# Reading a nanobody interface with a Fusarium MADS-box protein

The target is a MADS-box domain-containing protein from Fusarium, possibly just one domain of it: MAVVENTCVRKRDRSNENFKKKWSTLKNNGLIIHQVYNAEVYVCIRRKGEKYEFKSTNKALPLSDEEKVGVTDIIYLL

The starting binder is a nanobody (VHH): QVQLQESGGGLVQAGGSLRLSCTTSGFTFSIDVLSWFRQAPGEEREFVGAINWGNGRPDYADSVKGRFTISRDNAKNTFYLQMNSLKTEDTAVYYCAAYVFESDSDTYAKRYWGQGTQVTVSS

The predicted pose of the binder on its target:
């Protein structure tokens, strides 16, 4: 038995459910942005060793380094 | 076995209202996005609006915003397009489309079309 907690054995861990709900909403909004604005949308999340990926079409690819030239909204979190 | 069936189309005078229905059946996964499109003769299919299942929030094309409303009735597996203040330029065949992620590993939604329902707005 892990020392962490007895209650973990008896209660659902809701963080994965909540994450998947938030991810579902995010990718659905990406699809709708594609439909409303005719934009190509690419989203990728890495969490707990897993990768979650959405593409609005097969043309919605991550930017290469060359394509990033002139992009003003690249934001890195520290 | 997946089916979408539109209904409620018809002839209506300008300024009038119609409610279209999209009844869904045979889906093994929840629909992620339901969208409405329309197509006038000789034109490309045009986006009208969509509803995000995850938060229940709709989005609309600018040309219909404030006049059209998307809603759902989960008990009947039916989605609605309420069309108010109709204009002659709203004349088209209206299609519903369902978007479904059928696997956690799918990076694309699969799209299913209905057969369409004619809306004709006369002046």
């Amino acid at each position: 038995m892990a020392v962490v907690e007895n209650t973990c054995v008896r209660k659902r861990d809701r963080s994965n459910e909540n994450f998947k709900k938030k991810w579902s909403t995010l990718k659905n909004n990406g699809l709708i942005i594609h439909q409303v604005y005719n934009a190509e949308v690419y989203v990728c999340i890495r969490r707990k060793g897993e990768k979650y990926e959405f593409k609005s079409t097969n043309k919605a690819l991550p930017l290469s380094d060359e394509e990033k030239v002139g992009v003003t909204d690249i934001i890195y979190l520290l | 076995q997946v089916q979408l069936q539109e209904s409620g189309g018809g002839l209506v005078q300008a300024g009038g209202s119609l409610r279209l229905s999209c009844t869904t059946s045979g889906f093994t996964f929840s629909i992620d996005v339901l969208s409405w499109f329309r197509q006038a003769p000789g034109e490309e299919r045009e986006f009208v609006g969509a509803i995000n299942w995850g938060n229940g929030r709709p989005d609309y094309a600018d040309s219909v915003k404030g006049r059209f409303t998307i809603s759902r009735d989960n008990a009947k597996n039916t989605f609605y397009l309420q069309m108010n203040s109709l204009k002659t330029e709203d004349t088209a065949v209206y299609y519903c489309a369902a978007y479904v992620f059928e696997s956690d590993s799918d990076t694309y939604a699969k799209r299913y079309w209905g057969q369409g329902t004619q809306v004709t707005v006369s002046s």

The site spans a helical stretch of the target from Lys20 to Val36, a strand from Glu50 to Lys55, and a loop from Ser56 to Asn58. Numbering is sequential along each chain and follows no antibody scheme. All structures and outcomes here are computed predictions, with no experimental measurement behind them.

Each step modifies the current lead, the best design so far, and is compared with it.

## CDR1 and CDR3 along the helix and loop

Q: What happens when the binder's CDR1 takes the replacement Ser35 to Asn?

A: Binding is predicted to weaken greatly. Serine hydrogen-bonds to target Gln35, and a longer amide may fit that space poorly, but the variant cannot be placed reliably on the target.

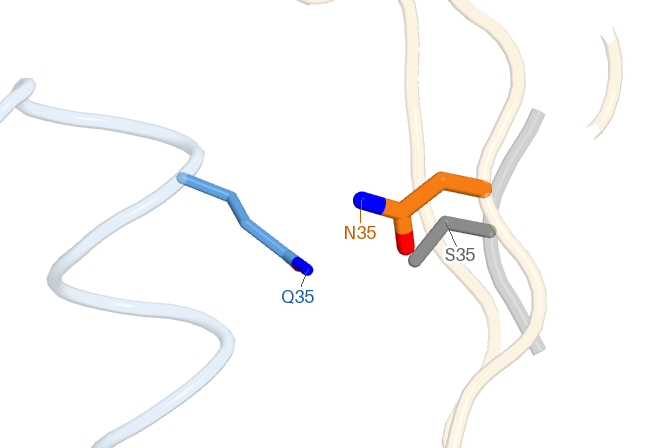
Ser35 to Asn beside target Gln35, with the old side chain gray, the new one orange and target residues blue. Throughout, dashed lines are the polar contacts of just the one model drawn; the text counts only contacts that most of the models share.

Q: How do Val33 to Leu in CDR1 and Tyr108 to Val in CDR3 fare together?

A: The pair ranks lower. In the lead, Val33 rests against target Asn28, Leu31 and Ile32, while Tyr108 meets target Lys55, Thr57 and Asn58. The new geometry is uncertain, and neither replacement can be blamed alone.

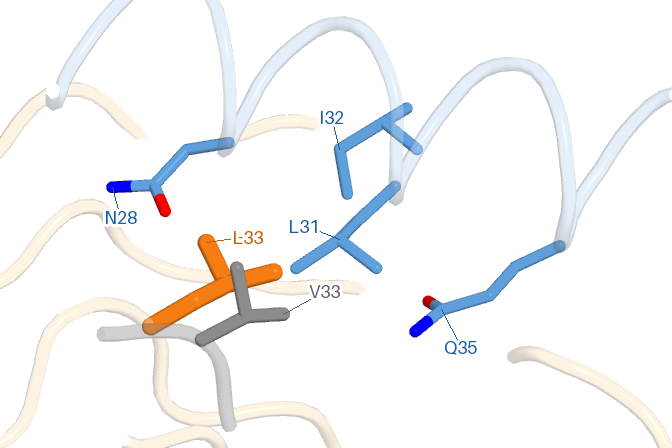
Val33 to Leu among target Asn28, Leu31, Ile32 and Gln35.

Q: What follows from Tyr99 to Ala in CDR3?

A: It is predicted to be damaging. Tyrosine lies against target Leu31 and Gln35 and hydrogen-bonds to the latter. No dependable pose emerges, but a methyl group cannot make that bond and probably fills too little space.

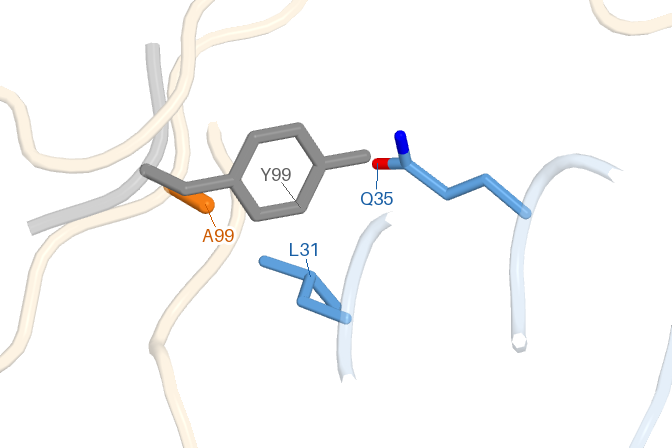
Tyr99 to Ala beside target Leu31 and Gln35.

Q: Where does Ala109 to Pro, also in CDR3, rank?

A: It ranks higher and becomes the current lead. Alanine grazes target Leu31, and proline grazes both Leu31 and Phe54. Neighboring binder Tyr108 leaves target Lys55 and Asn58 for Ser56. Since proline restricts the backbone, the benefit may come from loop shape.

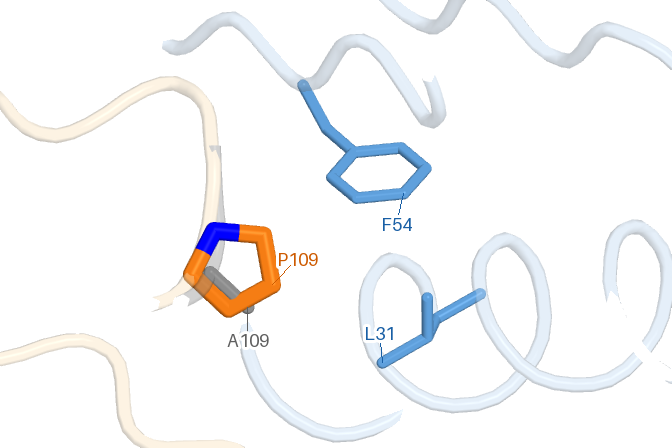
Ala109 to Pro near target Leu31 and Phe54.

Q: With Pro109 in place, what does Ser35 to Asn do?

A: Predicted binding weakens again. Asparagine keeps the hydrogen bond to target Gln35, and binder Asp32 gains contact with target Asn28, but binder Tyr99 loses its packing against Gln35. The larger side chain may unsettle a shared site.

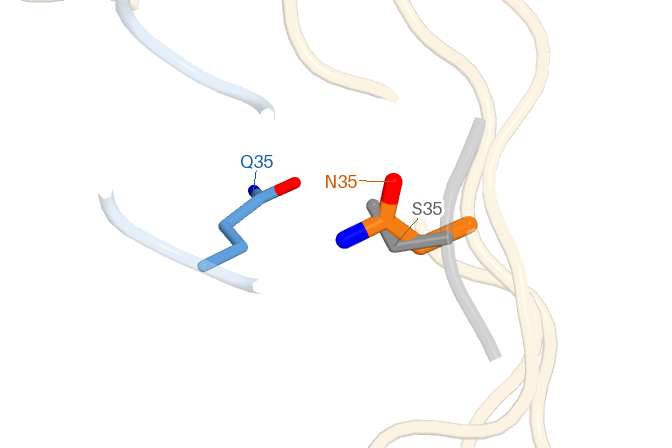
Ser35 to Asn next to target Gln35.

Q: What is the effect of Tyr108 to Leu in the binder?

A: The variant ranks lower. Tyrosine contacts target Ser56 and Thr57, whereas leucine contacts Lys55, Thr57 and Asn58. Touching more residues is no guarantee of a better fit, and this polar patch may prefer a hydroxyl-bearing ring.

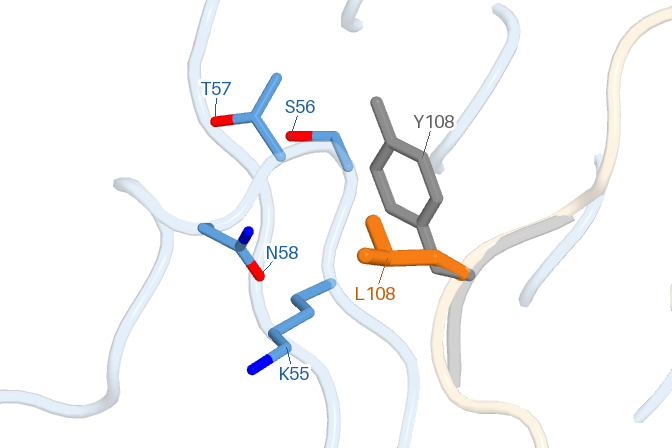
Tyr108 to Leu along target Lys55, Ser56, Thr57 and Asn58.

## CDR3 and CDR1 across the helix and strand

Q: How does the binder respond to Tyr99 to Arg?

A: This replacement is predicted to be severely damaging, and it leaves no trustworthy pose. A flexible, charged chain is probably a poor substitute for the ring that covers target Leu31 and Gln35.

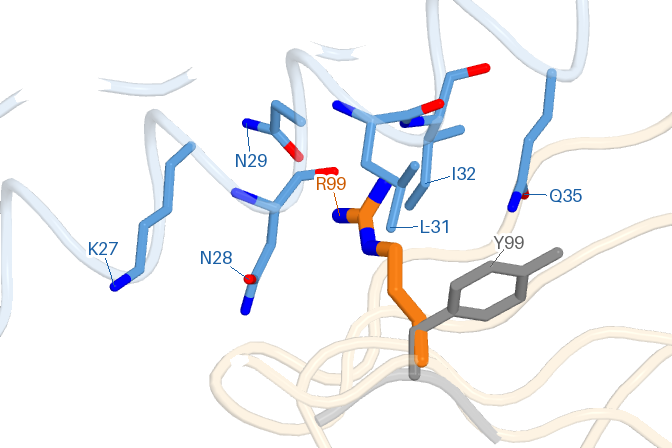
Tyr99 to Arg, laid onto the earlier design's pose, with target residues including Leu31, Ile32 and Gln35.

Q: What about Tyr99 to Ser combined with Thr107 to Trp, both in CDR3?

A: The design ranks far lower, with its placement unresolved. Serine removes the same ring. Thr107 sits against target Glu53 and pairs backbone to backbone with Lys55, which bulky tryptophan might disturb, though this step cannot separate the two effects.

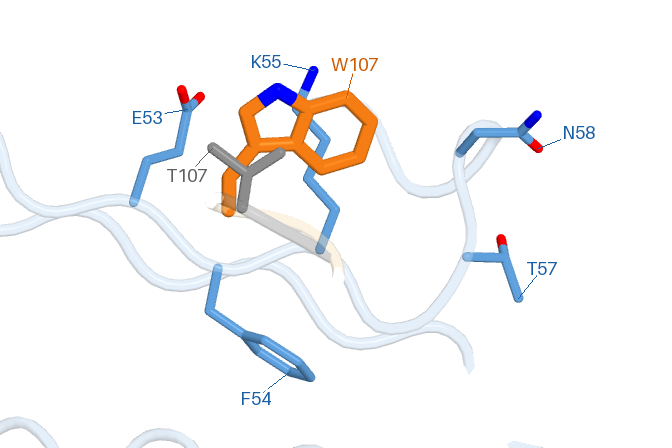
Thr107 to Trp near target Glu53, Phe54, Lys55, Thr57 and Asn58.

Q: What comes of pairing Asp32 to Asn in CDR1 with Ser105 to Tyr in CDR3?

A: The pair is predicted to strengthen binding, and both join Pro109 in the current lead. Asp32 offers only a backbone hydrogen bond to target Asn28. Asn32 keeps it, nestles against Asn28 and adds hydrogen bonds to Ser24 and Asn28. Tyr105 hydrogen-bonds to target Glu50, whereas serine has no stable partner. Either replacement, or both, could supply the gain.

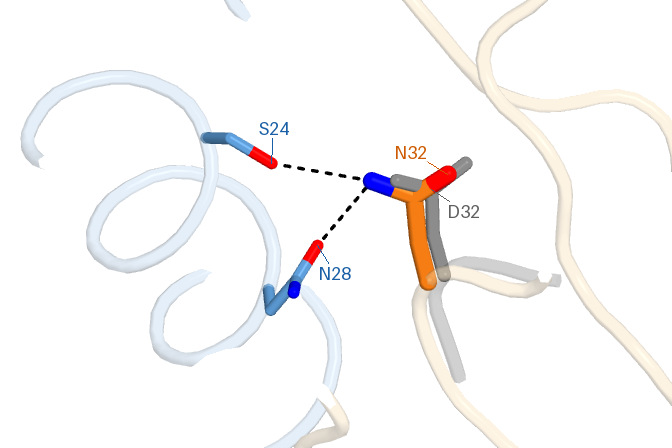
Asp32 to Asn beside target Ser24 and Asn28.

Q: What does the reversal Pro109 to Ala do in this lead?

A: It is predicted to be tolerated, and the lead keeps proline. Alanine loses the faint touch on target Phe54, while binder Thr107 gains packing with Phe54 and Lys55, and binder Tyr108 with Lys55. These contacts may compensate, so proline's advantage seems to depend on context.

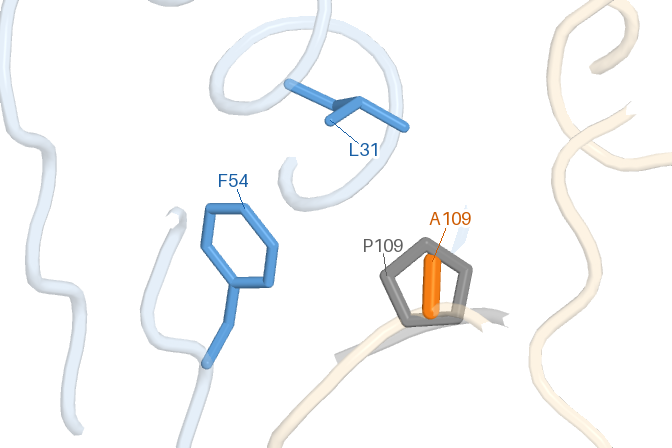
Pro109 to Ala near target Leu31 and Phe54.

Q: And Pro109 to Leu?

A: Predicted binding weakens sharply, and no convincing complex results. Proline and alanine both just brush the target near Leu31, which suggests there is too little room for leucine.

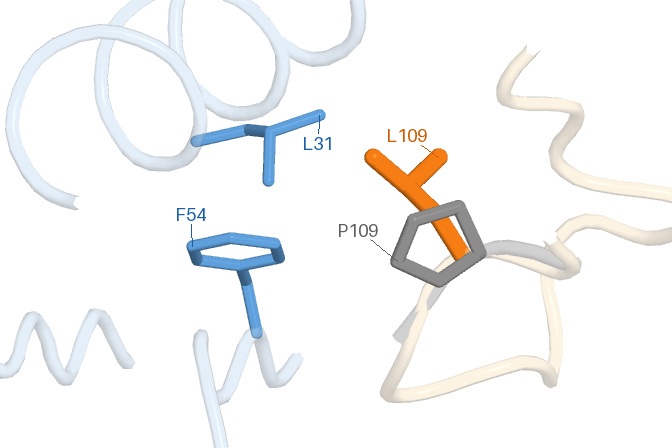
Pro109 to Leu near target Leu31 and Phe54.

Q: How does Asn32 to Ser in CDR1 compare?

A: It ranks about level, and Asn32 stays. Serine retains only the backbone hydrogen bond to target Asn28, and binder Tyr105 loses its bond to target Glu50. Those extra bonds appear dispensable, so they do not readily explain the earlier pair's gain.

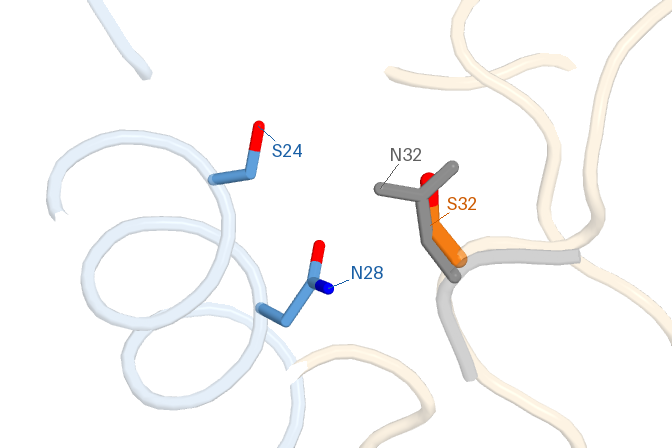
Asn32 to Ser beside target Ser24 and Asn28.

## CDR2 and CDR3 around target Ser24 to Asn28

Q: What results from Gly54 to Ser in CDR2?

A: Predicted binding is essentially unchanged, so the lead keeps glycine. Glycine skims target Thr25 and Asn28. Serine touches and hydrogen-bonds to Thr25, but binder Asn55 loses its contact there, perhaps making an even trade.

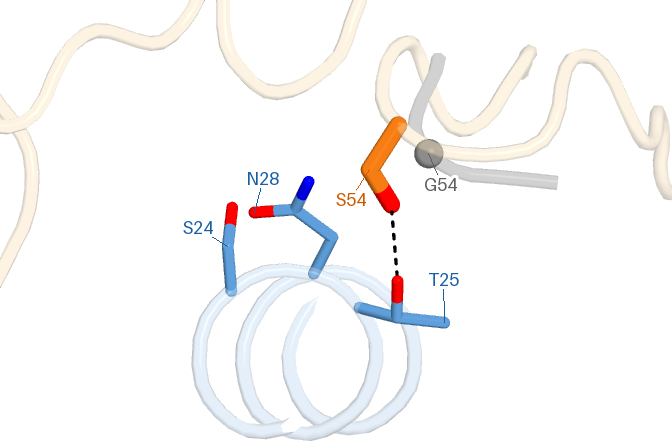
Gly54 to Ser facing target Ser24, Thr25 and Asn28.

Q: How does Gly54 to Leu fare?

A: It ranks lower. Leucine leans on target Ser24, and binder Tyr108 regains target Asn58. However, binder Asn32 loses its hydrogen bond to Ser24, binder Asn52 its bond to the target's Thr25 backbone, and binder Asn55 its packing with Thr25. Nonpolar bulk seems to disrupt this polar network without replacing its bonds.

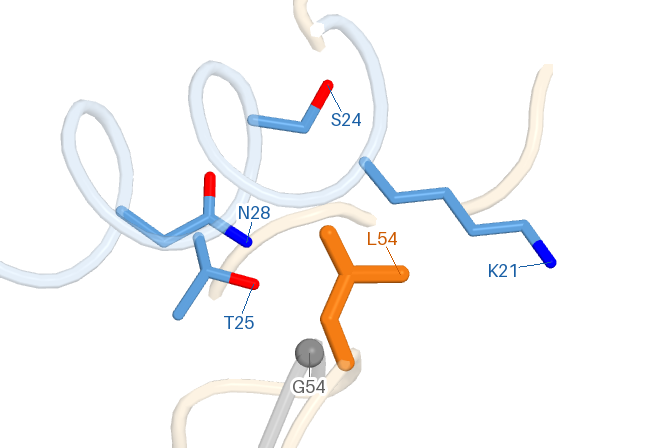
Gly54 to Leu facing target Lys21, Ser24, Thr25 and Asn28.

Q: What is the result of Phe101 to Asp in CDR3?

A: It is predicted to weaken binding greatly. Phenylalanine lies against target Lys27 and Phe54. Aspartate instead forms a salt bridge with Lys27, and binder Asn52 loses its bond to the target's Thr25 backbone. The charge pair apparently cannot repay the lost aromatic packing.

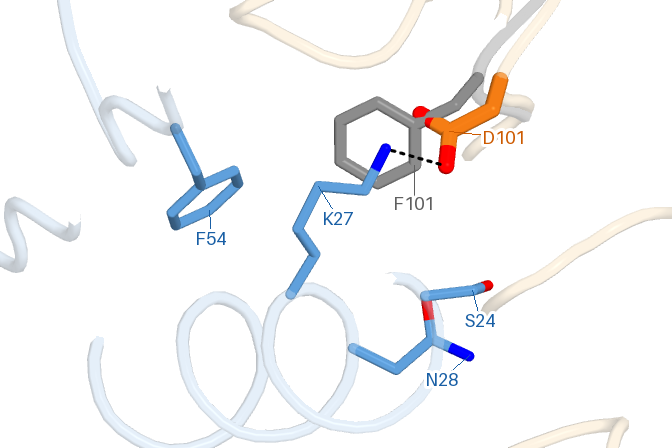
Phe101 to Asp among target Ser24, Lys27, Asn28 and Phe54.

Q: What does Gly54 to Asp do in CDR2?

A: It is predicted to be advantageous and enters the current lead. Where glycine scarcely reaches the target, aspartate hydrogen-bonds to Ser24, Thr25, Asn28 and the Thr25 backbone. It also takes over from binder Asn55 in packing against Thr25. Its carboxylate can accept bonds from several donors at once, which may explain its edge over serine and leucine.

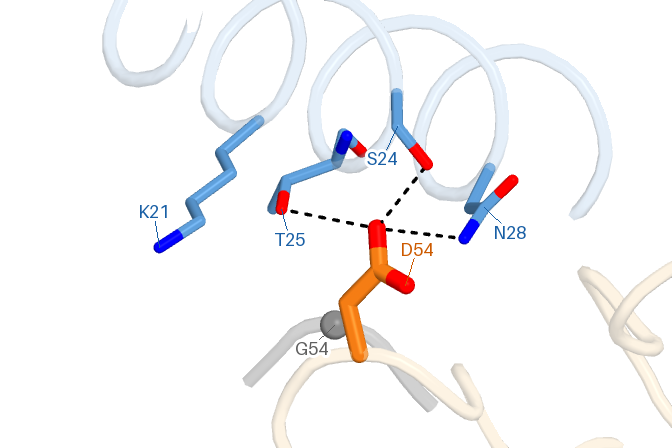
Gly54 to Asp facing target Lys21, Ser24, Thr25 and Asn28.

## The whole interface

The best design overall is: QVQLQESGGGLVQAGGSLRLSCTTSGFTFSINVLSWFRQAPGEEREFVGAINWDNGRPDYADSVKGRFTISRDNAKNTFYLQMNSLKTEDTAVYYCAAYVFESDYDTYPKRYWGQGTQVTVSS

It carries Asp32 to Asn, Gly54 to Asp, Ser105 to Tyr and Ala109 to Pro. It ranks far higher than the start, and its interface is predicted with moderate confidence.

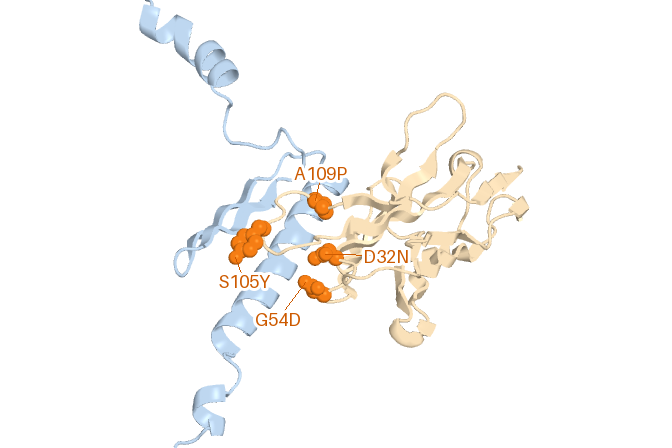
The final complex, with the target pale blue, the binder pale orange and the side chains that differ from the start as orange spheres.

The predictions favor aromatic residues in the binder's CDR3: Tyr99 on target Leu31 and Gln35, Phe101 on target Lys27 and Phe54, and Tyr108 on the target loop. They also favor a small, polar Ser35 facing target Gln35, a compact proline or alanine at binder position 109, and Asp54 as a hydrogen-bond acceptor for target Ser24, Thr25 and Asn28.

Binder position 32 accepts asparagine or serine, while Tyr105 is supported only as part of a pair. In the model, binder Val33, Phe47, Ala50 and Asp59 cover the helix around target Ile32 and Val36, binder Thr107 pairs with the strand, and binder Asp104 forms a salt bridge with target Lys20, though none is tested alone.

The predictions disfavor exchanging the three aromatic anchors for the non-aromatic residues tried, enlarging binder position 35 to asparagine, and placing leucine at binder position 54 or 109.